# Substitutions in an antibody Fv against a Caballeronia choica RNA-binding protein

The target is an RNA-binding protein from Caballeronia choica, or possibly one domain of it. The site is mostly helical, with some loop residues, and mixes charged side chains with small hydrophobic patches.

Target sequence: MADLWMGNVEPGTTDEEIKEFLIKYGFPPFDAIEHIEGDGSRPAVLLTFAGVGPEALRHLQPRVHDMFWKNHKINVQVMKDRSE

Starting Fv: VH: QVQLQESGPGLVKPSQTLSLTCSFSGFSLSTVYNAVGWIRQPSGKGLEWLAHILSDDDKIYNPSLKSRLTISKDTSKNQVSLKITSVTAADTAVYFCARIVGYKQTLDDWGQGTLVTVSS VL: DIQMTQSTSSLSASVGDRVTITCRASQDIGIFLSWYQQKPGKAVKLLIYYANKLQSGVPSRFSGSGSGTDYTLTISSLQQEDFATYFCLQTDSMPWTFGQGTKLEIK

In silico complex, binder last:
Amino acid sequence: MADLWMGNVEPGTTDEEIKEFLIKYGFPPFDAIEHIEGDGSRPAVLLTFAGVGPEALRHLQPRVHDMFWKNHKINVQVMKDRSE
Amino acid sequence: QVQLQESGPGLVKPSQTLSLTCSFSGFSLSTVYNAVGWIRQPSGKGLEWLAHILSDDDKIYNPSLKSRLTISKDTSKNQVSLKITSVTAADTAVYFCARIVGYKQTLDDWGQGTLVTVSS
Amino acid sequence: DIQMTQSTSSLSASVGDRVTITCRASQDIGIFLSWYQQKPGKAVKLLIYYANKLQSGVPSRFSGSGSGTDYTLTISSLQQEDFATYFCLQTDSMPWTFGQGTKLEIK
């Protein structure tokens, strides 16, 4: 299990658009998504992947980090394992 | 049941263009989950990935061959084609097409391959 | 380009043996390694993905291990039908590159 932060996502981007974008670049489909709105100007998502660990995400993260997607340069970070 | 089948010319003369077609069934190139790629194997040698094409028509080529390769698809016919220009004896190989499962990044289903010989 | 090295090009074994085939990457490829079986006249078969995950329909005597740069395919009790050539493939970076193969022979 591993978590990925994806920041600076265009407002109104759907869960399915995010999933398909990441699958194109070799990510497995995420199993959960949390929307982090903040003040609404810099929306982000926290994605949970049940079938892979953080090492796999560290190999995939550079494929999409700082990529220009939907008019924004996205910020993608691998999160540490969370405790309950 | 997933099936892929390659068809090609068998024999090609040097400097000509090699054209290959992959016909497949049991999956669709209309979704991000599937891609089709081409791999070759010269006699007694290892496998070489050549190119693959995604459902959104994005194309990825082996840089060592990129200037000579063209990959294309016809989604309505379930076909993917590969062309290799300016062939030499070094292009003699068995050519395979395969279904790529994008989220695993694996070659899950392969055709049986078709031999192409480049000879004068 | 990432080089994948299978240090043994040919390996002889008997039915019932435990067989280990190795693959080394020239740089860290994480879990992005898969194993394939090739027999003459048959389609190439995916055995292992994500370094250690068994593909659906593949017998449980096949297993994979490793991470980083060093990977192994293990056949726990060799069967008659397992005599074939085995390739690893890295998909961490383009171009995708195969190991040169290990031919597993009777005896």

VH mainly faces the target's stretch from E20 to P29, while VL covers V52 to R63. Antibody residues always carry a VH or VL label here, and unlabelled ones belong to the target. Numbering is sequential along each chain, not by an antibody scheme.

All structures and effects come from computation, not from experiment. Each step makes one substitution in the parent sequence, meaning the best design up to that point.

## 1. VH Q105->E

Binding-wise, the VH Q105->E variant is predicted to be improved. The CDR-H3 glutamine rests against the target's G26 and hydrogen-bonds to R63. Glutamate keeps the G26 contact and turns the hydrogen bond into a salt bridge. Adding a complementary charge with almost no change in shape probably outweighs the packing lost in CDR-H1, where VH V32 leaves I23 and K24, and VH Y33 leaves I23. The substitution joins the parent sequence.

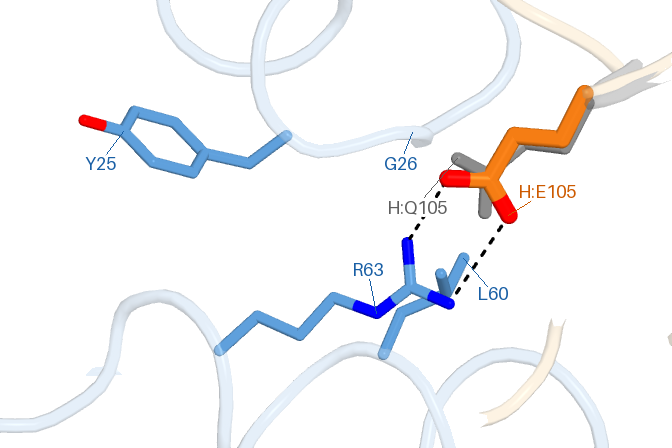
VH Q105->E, with the old side chain in gray, the new one in orange, and target residues Y25, G26, L60 and R63 in blue. Throughout, dashed lines are the polar contacts of just the one model drawn; a bond that most other predictions lack is treated as absent in the text.

## 2. VL D28->E

Swap in VL D28->E and the Fv ends up a far weaker binder in the prediction. The CDR-L1 aspartate lies against the target's H59 and hydrogen-bonds to it, close to the like charge of E55. The variant cannot be placed reliably on the target, so its contacts are unknown. The extra methylene may spoil the H59 geometry or push the carboxylate toward E55. VL D28 stays.

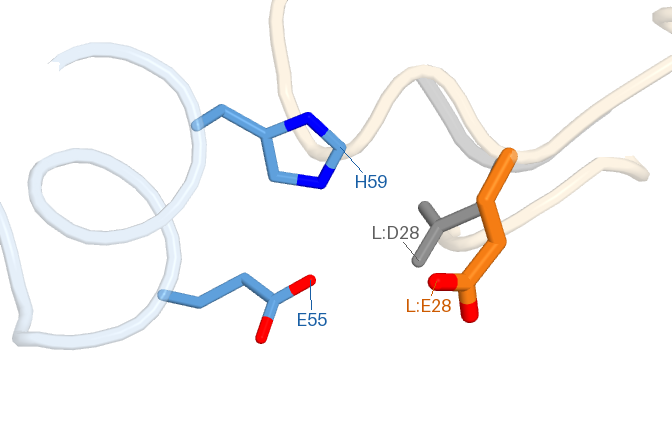
VL D28->E beside the target's E55 and H59.

## 3. VH D56->Y

In this model, VH D56->Y appears to leave the Fv much worse at binding the target. The CDR-H2 aspartate touches K24 and forms a salt bridge with it, whereas the tyrosine variant yields no trustworthy complex. A likely reason is that a bulky neutral ring cannot replace a small anion next to lysine. The parent sequence is unchanged.

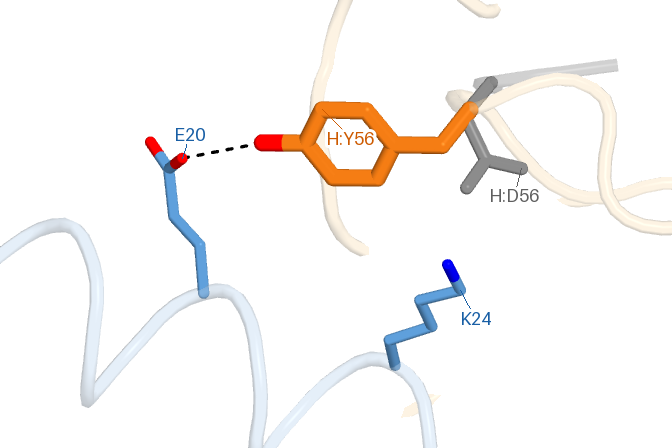
VH D56->Y with the target's E20 and K24.

## 4. VH D58->Y

In terms of predicted binding, VH D58->Y makes the Fv far inferior to the parent sequence. This CDR-H2 aspartate also sits against K24 and pairs with its charge, and tyrosine again leaves the binding mode unresolved. The two aspartates seem to hold the lysine jointly, although crowding by the ring could matter as much as the lost charge. VH D58 is retained.

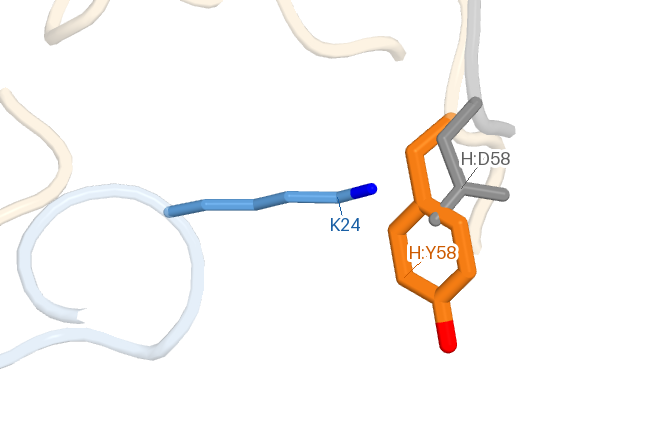
VH D58->Y next to the target's K24.

## 5. VL I31->W

The VL I31->W variant is severely impaired in its computed binding. Isoleucine in CDR-L1 makes a compact hydrophobic contact with A56 on a target helix. With tryptophan, no dependable arrangement emerges. Alanine lets a partner come close to the helix backbone, so there may simply be no room for an indole. The substitution is dropped.

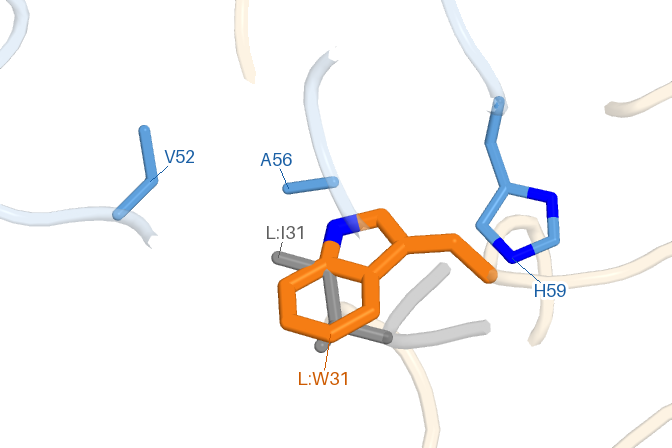
VL I31->W near the target's V52, A56 and H59.

## 6. VL F32->S

Put in VL F32->S and the expected result is a much weaker binder. The CDR-L1 phenylalanine spans A56, H59 and L60, neighbors on one helical face. Where the serine variant would sit is uncertain, but such a small polar side chain could hardly cover that patch, and lost packing is the plausible cause. The parent sequence keeps its phenylalanine.

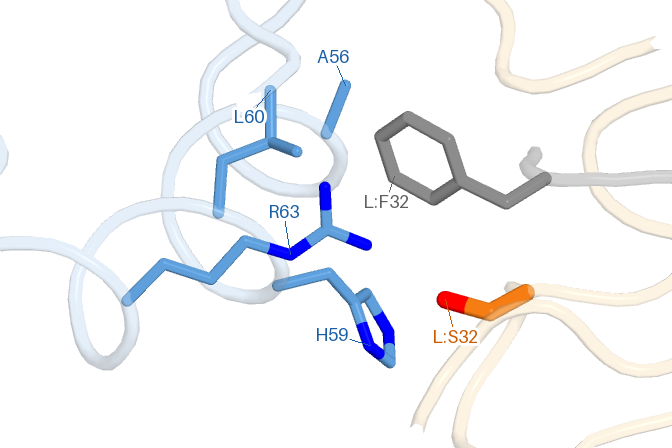
VL F32->S with the target's A56, H59, L60 and R63.

## 7. VH E105->Y

As modelled, VH E105->Y appears to leave the Fv far worse at binding. It removes the glutamate that contacts G26 and pairs with R63, and the complex can no longer be predicted with confidence. Tyrosine can in principle stack with arginine, but since neutral glutamine is tolerated here, bulk probably adds to the cost of losing the charge. VH E105 remains.

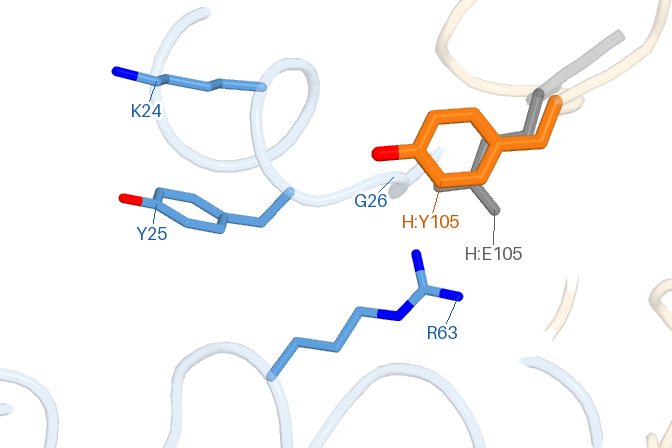
VH E105->Y among the target's K24, Y25, G26 and R63.

## 8. VL G30->S

For binding the target, VL G30->S is predicted to make the Fv superior to the parent sequence. The backbone of this CDR-L1 glycine hydrogen-bonds to H59 in the starting design, but in the current parent sequence the residue only grazes it. Serine sits properly against the histidine, apparently filling a small gap with a side chain suited to polar surroundings. It is carried forward.

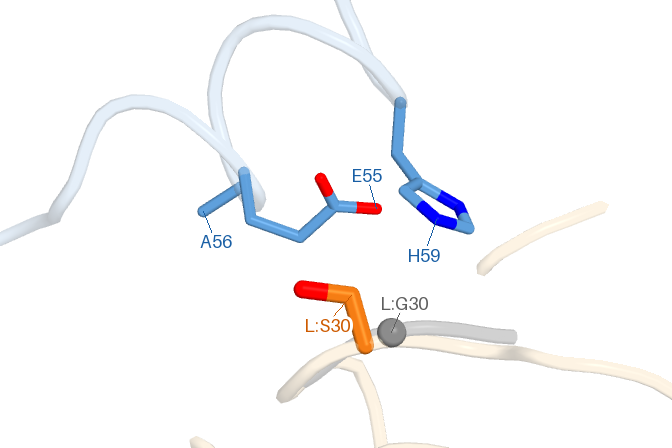
VL G30->S beside the target's E55, A56 and H59.

## 9. VL Y50->F

Binding-wise, the VL Y50->F variant is computed to be badly impaired. The CDR-L2 tyrosine leans on V52, which phenylalanine hardly reaches. The hydroxyl may help make that contact or position the ring, but it has no modelled hydrogen bond to the target, and the contacts do not fully explain so large a drop. Tyrosine stays.

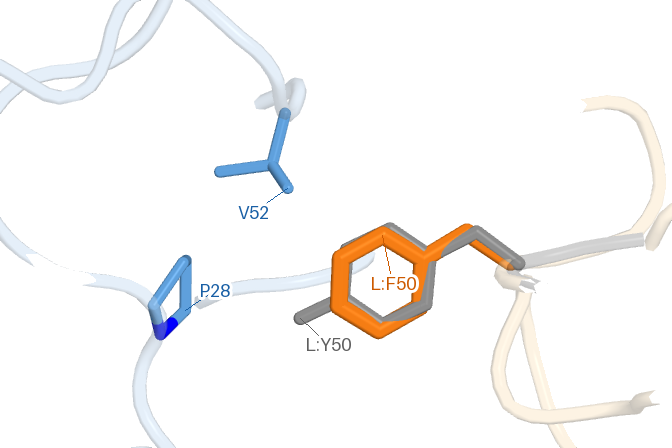
VL Y50->F with the target's P28 and V52.

## 10. VH Y103->F

Swap in VH Y103->F and the Fv is expected to bind much like the parent sequence. At this CDR-H3 position, either ring lies against I23 and P29. Both partners are nonpolar, which suggests that the ring does the work and the hydroxyl is dispensable. With no clear gain, the substitution is not adopted.

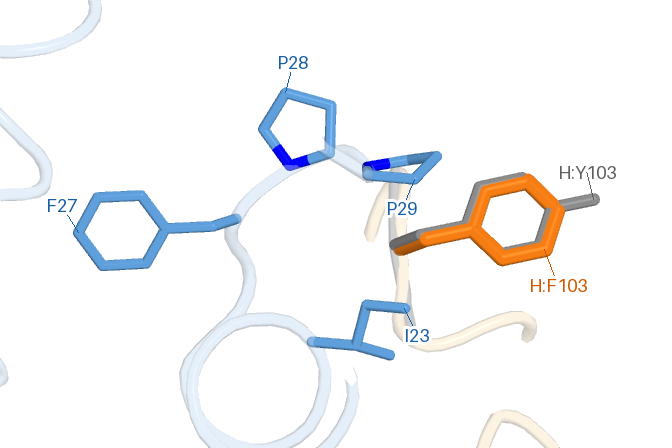
VH Y103->F near the target's I23, F27, P28 and P29.

## 11. VL Y50->W

In this model, VL Y50->W seems to leave the Fv worse at binding the target. Tryptophan keeps tyrosine's contact with V52 and also reaches P28, so the contacts alone do not account for the loss. Taken with step 9, this suggests that the position favors tyrosine's particular shape and polar tip over aromatic surface as such. The parent sequence stands.

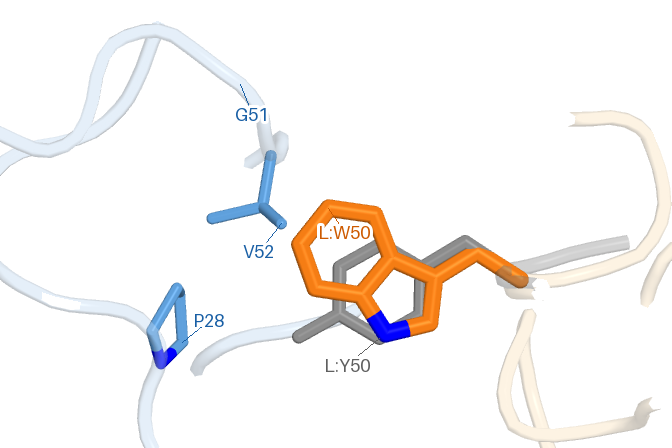
VL Y50->W with the target's P28, G51 and V52.

## 12. VH G102->K

In terms of modelled binding, VH G102->K makes the Fv superior to the parent sequence. The CDR-H3 glycine only brushes I23 and G26. Lysine lies along I23 and K24 and hydrogen-bonds to the K24 backbone. A lysine beside a lysine sounds unfavorable, but its long aliphatic stem offers packing surface, and a backbone carbonyl near a helix end is a good acceptor.

Elsewhere, VH V32 regains K24, and VH Y33 regains I23 and adds a hydrogen bond to E16. VH D56 loses its packing against K24 but keeps the salt bridge. The benefit may therefore be shared between CDR-H3 and CDR-H1. VH K102 enters the parent sequence.

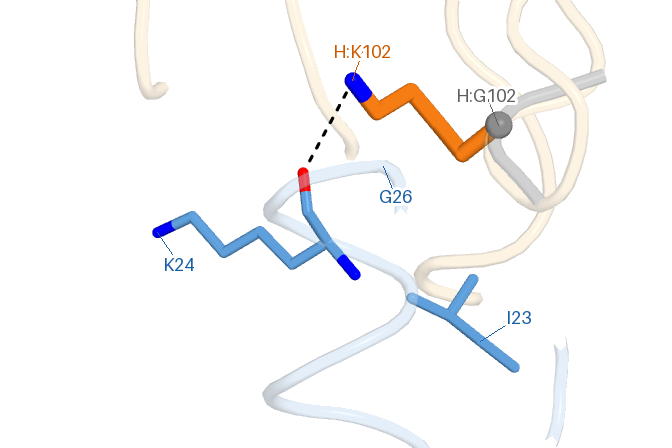
VH G102->K beside the target's I23, K24 and G26.

## 13. VL I29->L

The VL I29->L variant is essentially unchanged in predicted binding. Both isomers make only marginal contact with H59 from CDR-L1, which probably explains why the branching matters little. Neighboring VL D28 recovers a hydrogen bond to H59 that the parent sequence has lost by now, without evident benefit. Isoleucine is kept.

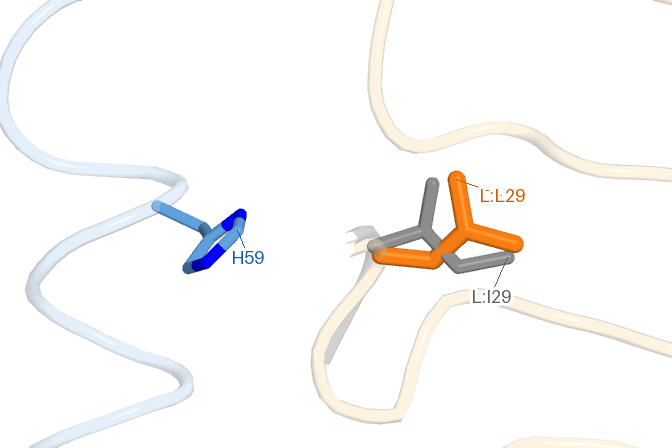
VL I29->L near the target's H59.

## 14. VL D92->I

Bring in VL D92->I and the Fv ends up a far weaker binder by computation. The CDR-L3 aspartate touches H59 and hydrogen-bonds to it, while its backbone bonds to R63. Isoleucine preserves the packing and the backbone bond but loses the H59 hydrogen bond. VL D28 and VL F32 also stop packing against H59, although VL D28 gains a hydrogen bond to it. The aspartate plausibly helps seat the histidine among these residues, and it stays.

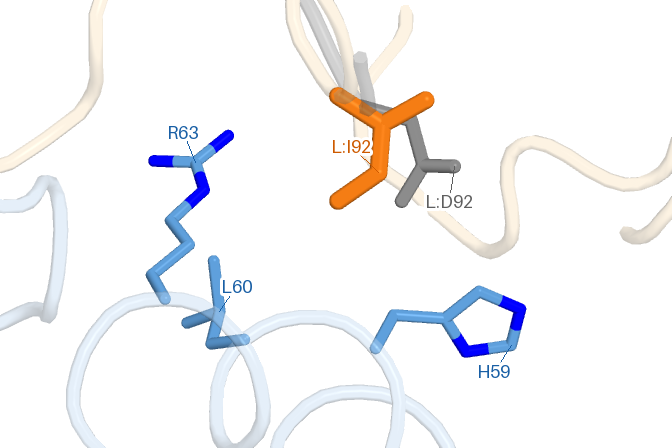
VL D92->I with the target's H59, L60 and R63.

## 15. VH E105->D

In the model, VH E105->D appears to leave the Fv no better or worse at binding. The shorter acid keeps the R63 salt bridge but gives up G26, and VL S30 picks up a hydrogen bond to E55. Charge seems to matter more than exact length, though the new bond could be masking a small loss. The parent sequence retains glutamate.

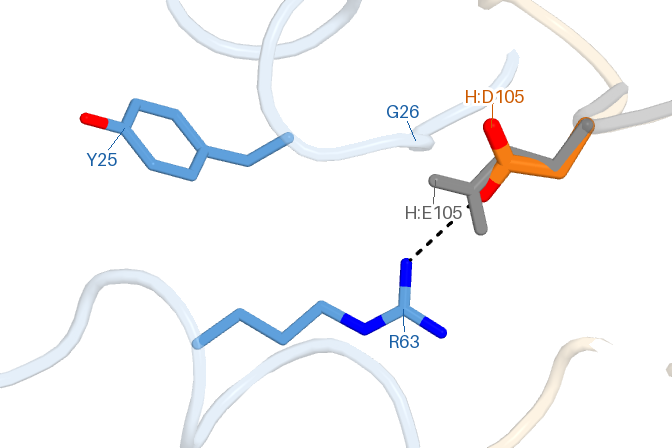
VH E105->D beside the target's Y25, G26 and R63.

## 16. VH E105->Q

For binding the target, the reversion VH E105->Q is predicted to make the Fv inferior to the parent sequence. Glutamine still touches G26 and adds a hydrogen bond to its backbone, and VH Y33 gains contact with E20. However, the R63 salt bridge becomes an ordinary hydrogen bond. As in step 1, the charge pair looks like the deciding feature, and glutamate is kept.

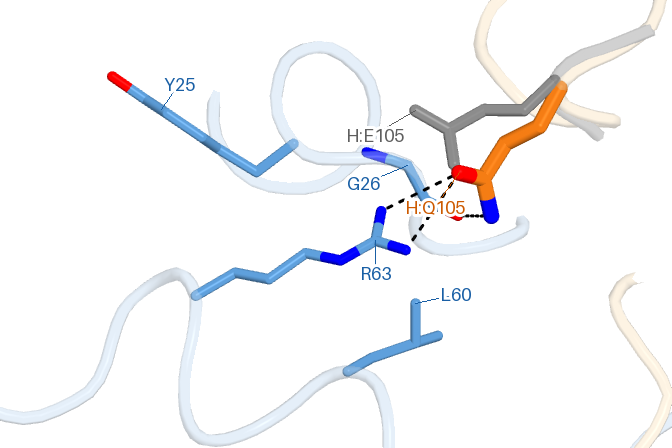
VH E105->Q with the target's Y25, G26, L60 and R63.

## The final design and what the target wants

The best design combines VH Q105->E / VH G102->K / VL G30->S. Its predicted binding is far better than that of the starting Fv, and its interface is modelled with confidence.

Final Fv: VH: QVQLQESGPGLVKPSQTLSLTCSFSGFSLSTVYNAVGWIRQPSGKGLEWLAHILSDDDKIYNPSLKSRLTISKDTSKNQVSLKITSVTAADTAVYFCARIVKYKETLDDWGQGTLVTVSS VL: DIQMTQSTSSLSASVGDRVTITCRASQDISIFLSWYQQKPGKAVKLLIYYANKLQSGVPSRFSGSGSGTDYTLTISSLQQEDFATYFCLQTDSMPWTFGQGTKLEIK

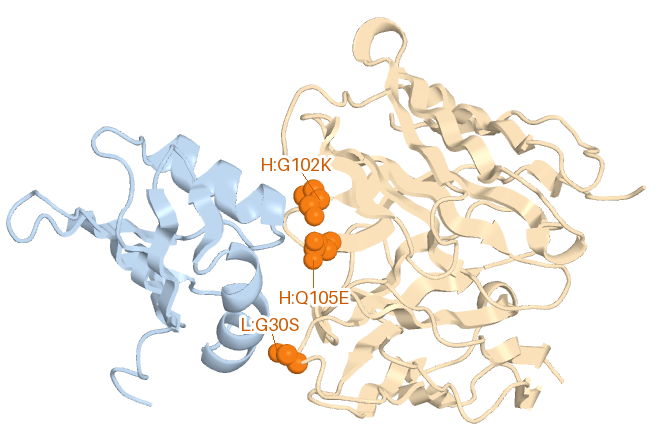
The whole final complex, with the target in pale blue, the Fv in pale orange, and the side chains that differ from the start as orange spheres.

The predictions favor acidic side chains opposite the target's basic ones: aspartates at VH 56 and VH 58 for K24, and glutamate or aspartate at VH 105 for R63. Around H59 they favor aspartates at VL 28 and VL 92, and at VL 28 even the slightly longer glutamate does poorly.

On the hydrophobic patches, they favor isoleucine at VL 31 against A56, phenylalanine at VL 32 across A56, H59 and L60, and tyrosine at VL 50 against V52. VH 103 can meet I23 and P29 with either tyrosine or phenylalanine. Where glycine makes only glancing contact, a side chain that reaches the target is preferred, namely serine at VL 30 and lysine at VH 102.

The predictions argue against trading the interface acids for aromatic or aliphatic residues, putting a large ring at VL 31, or shrinking VL 32 to a small polar residue. They also warn against treating aromatics as interchangeable at VL 50, where neither phenylalanine nor tryptophan matches tyrosine.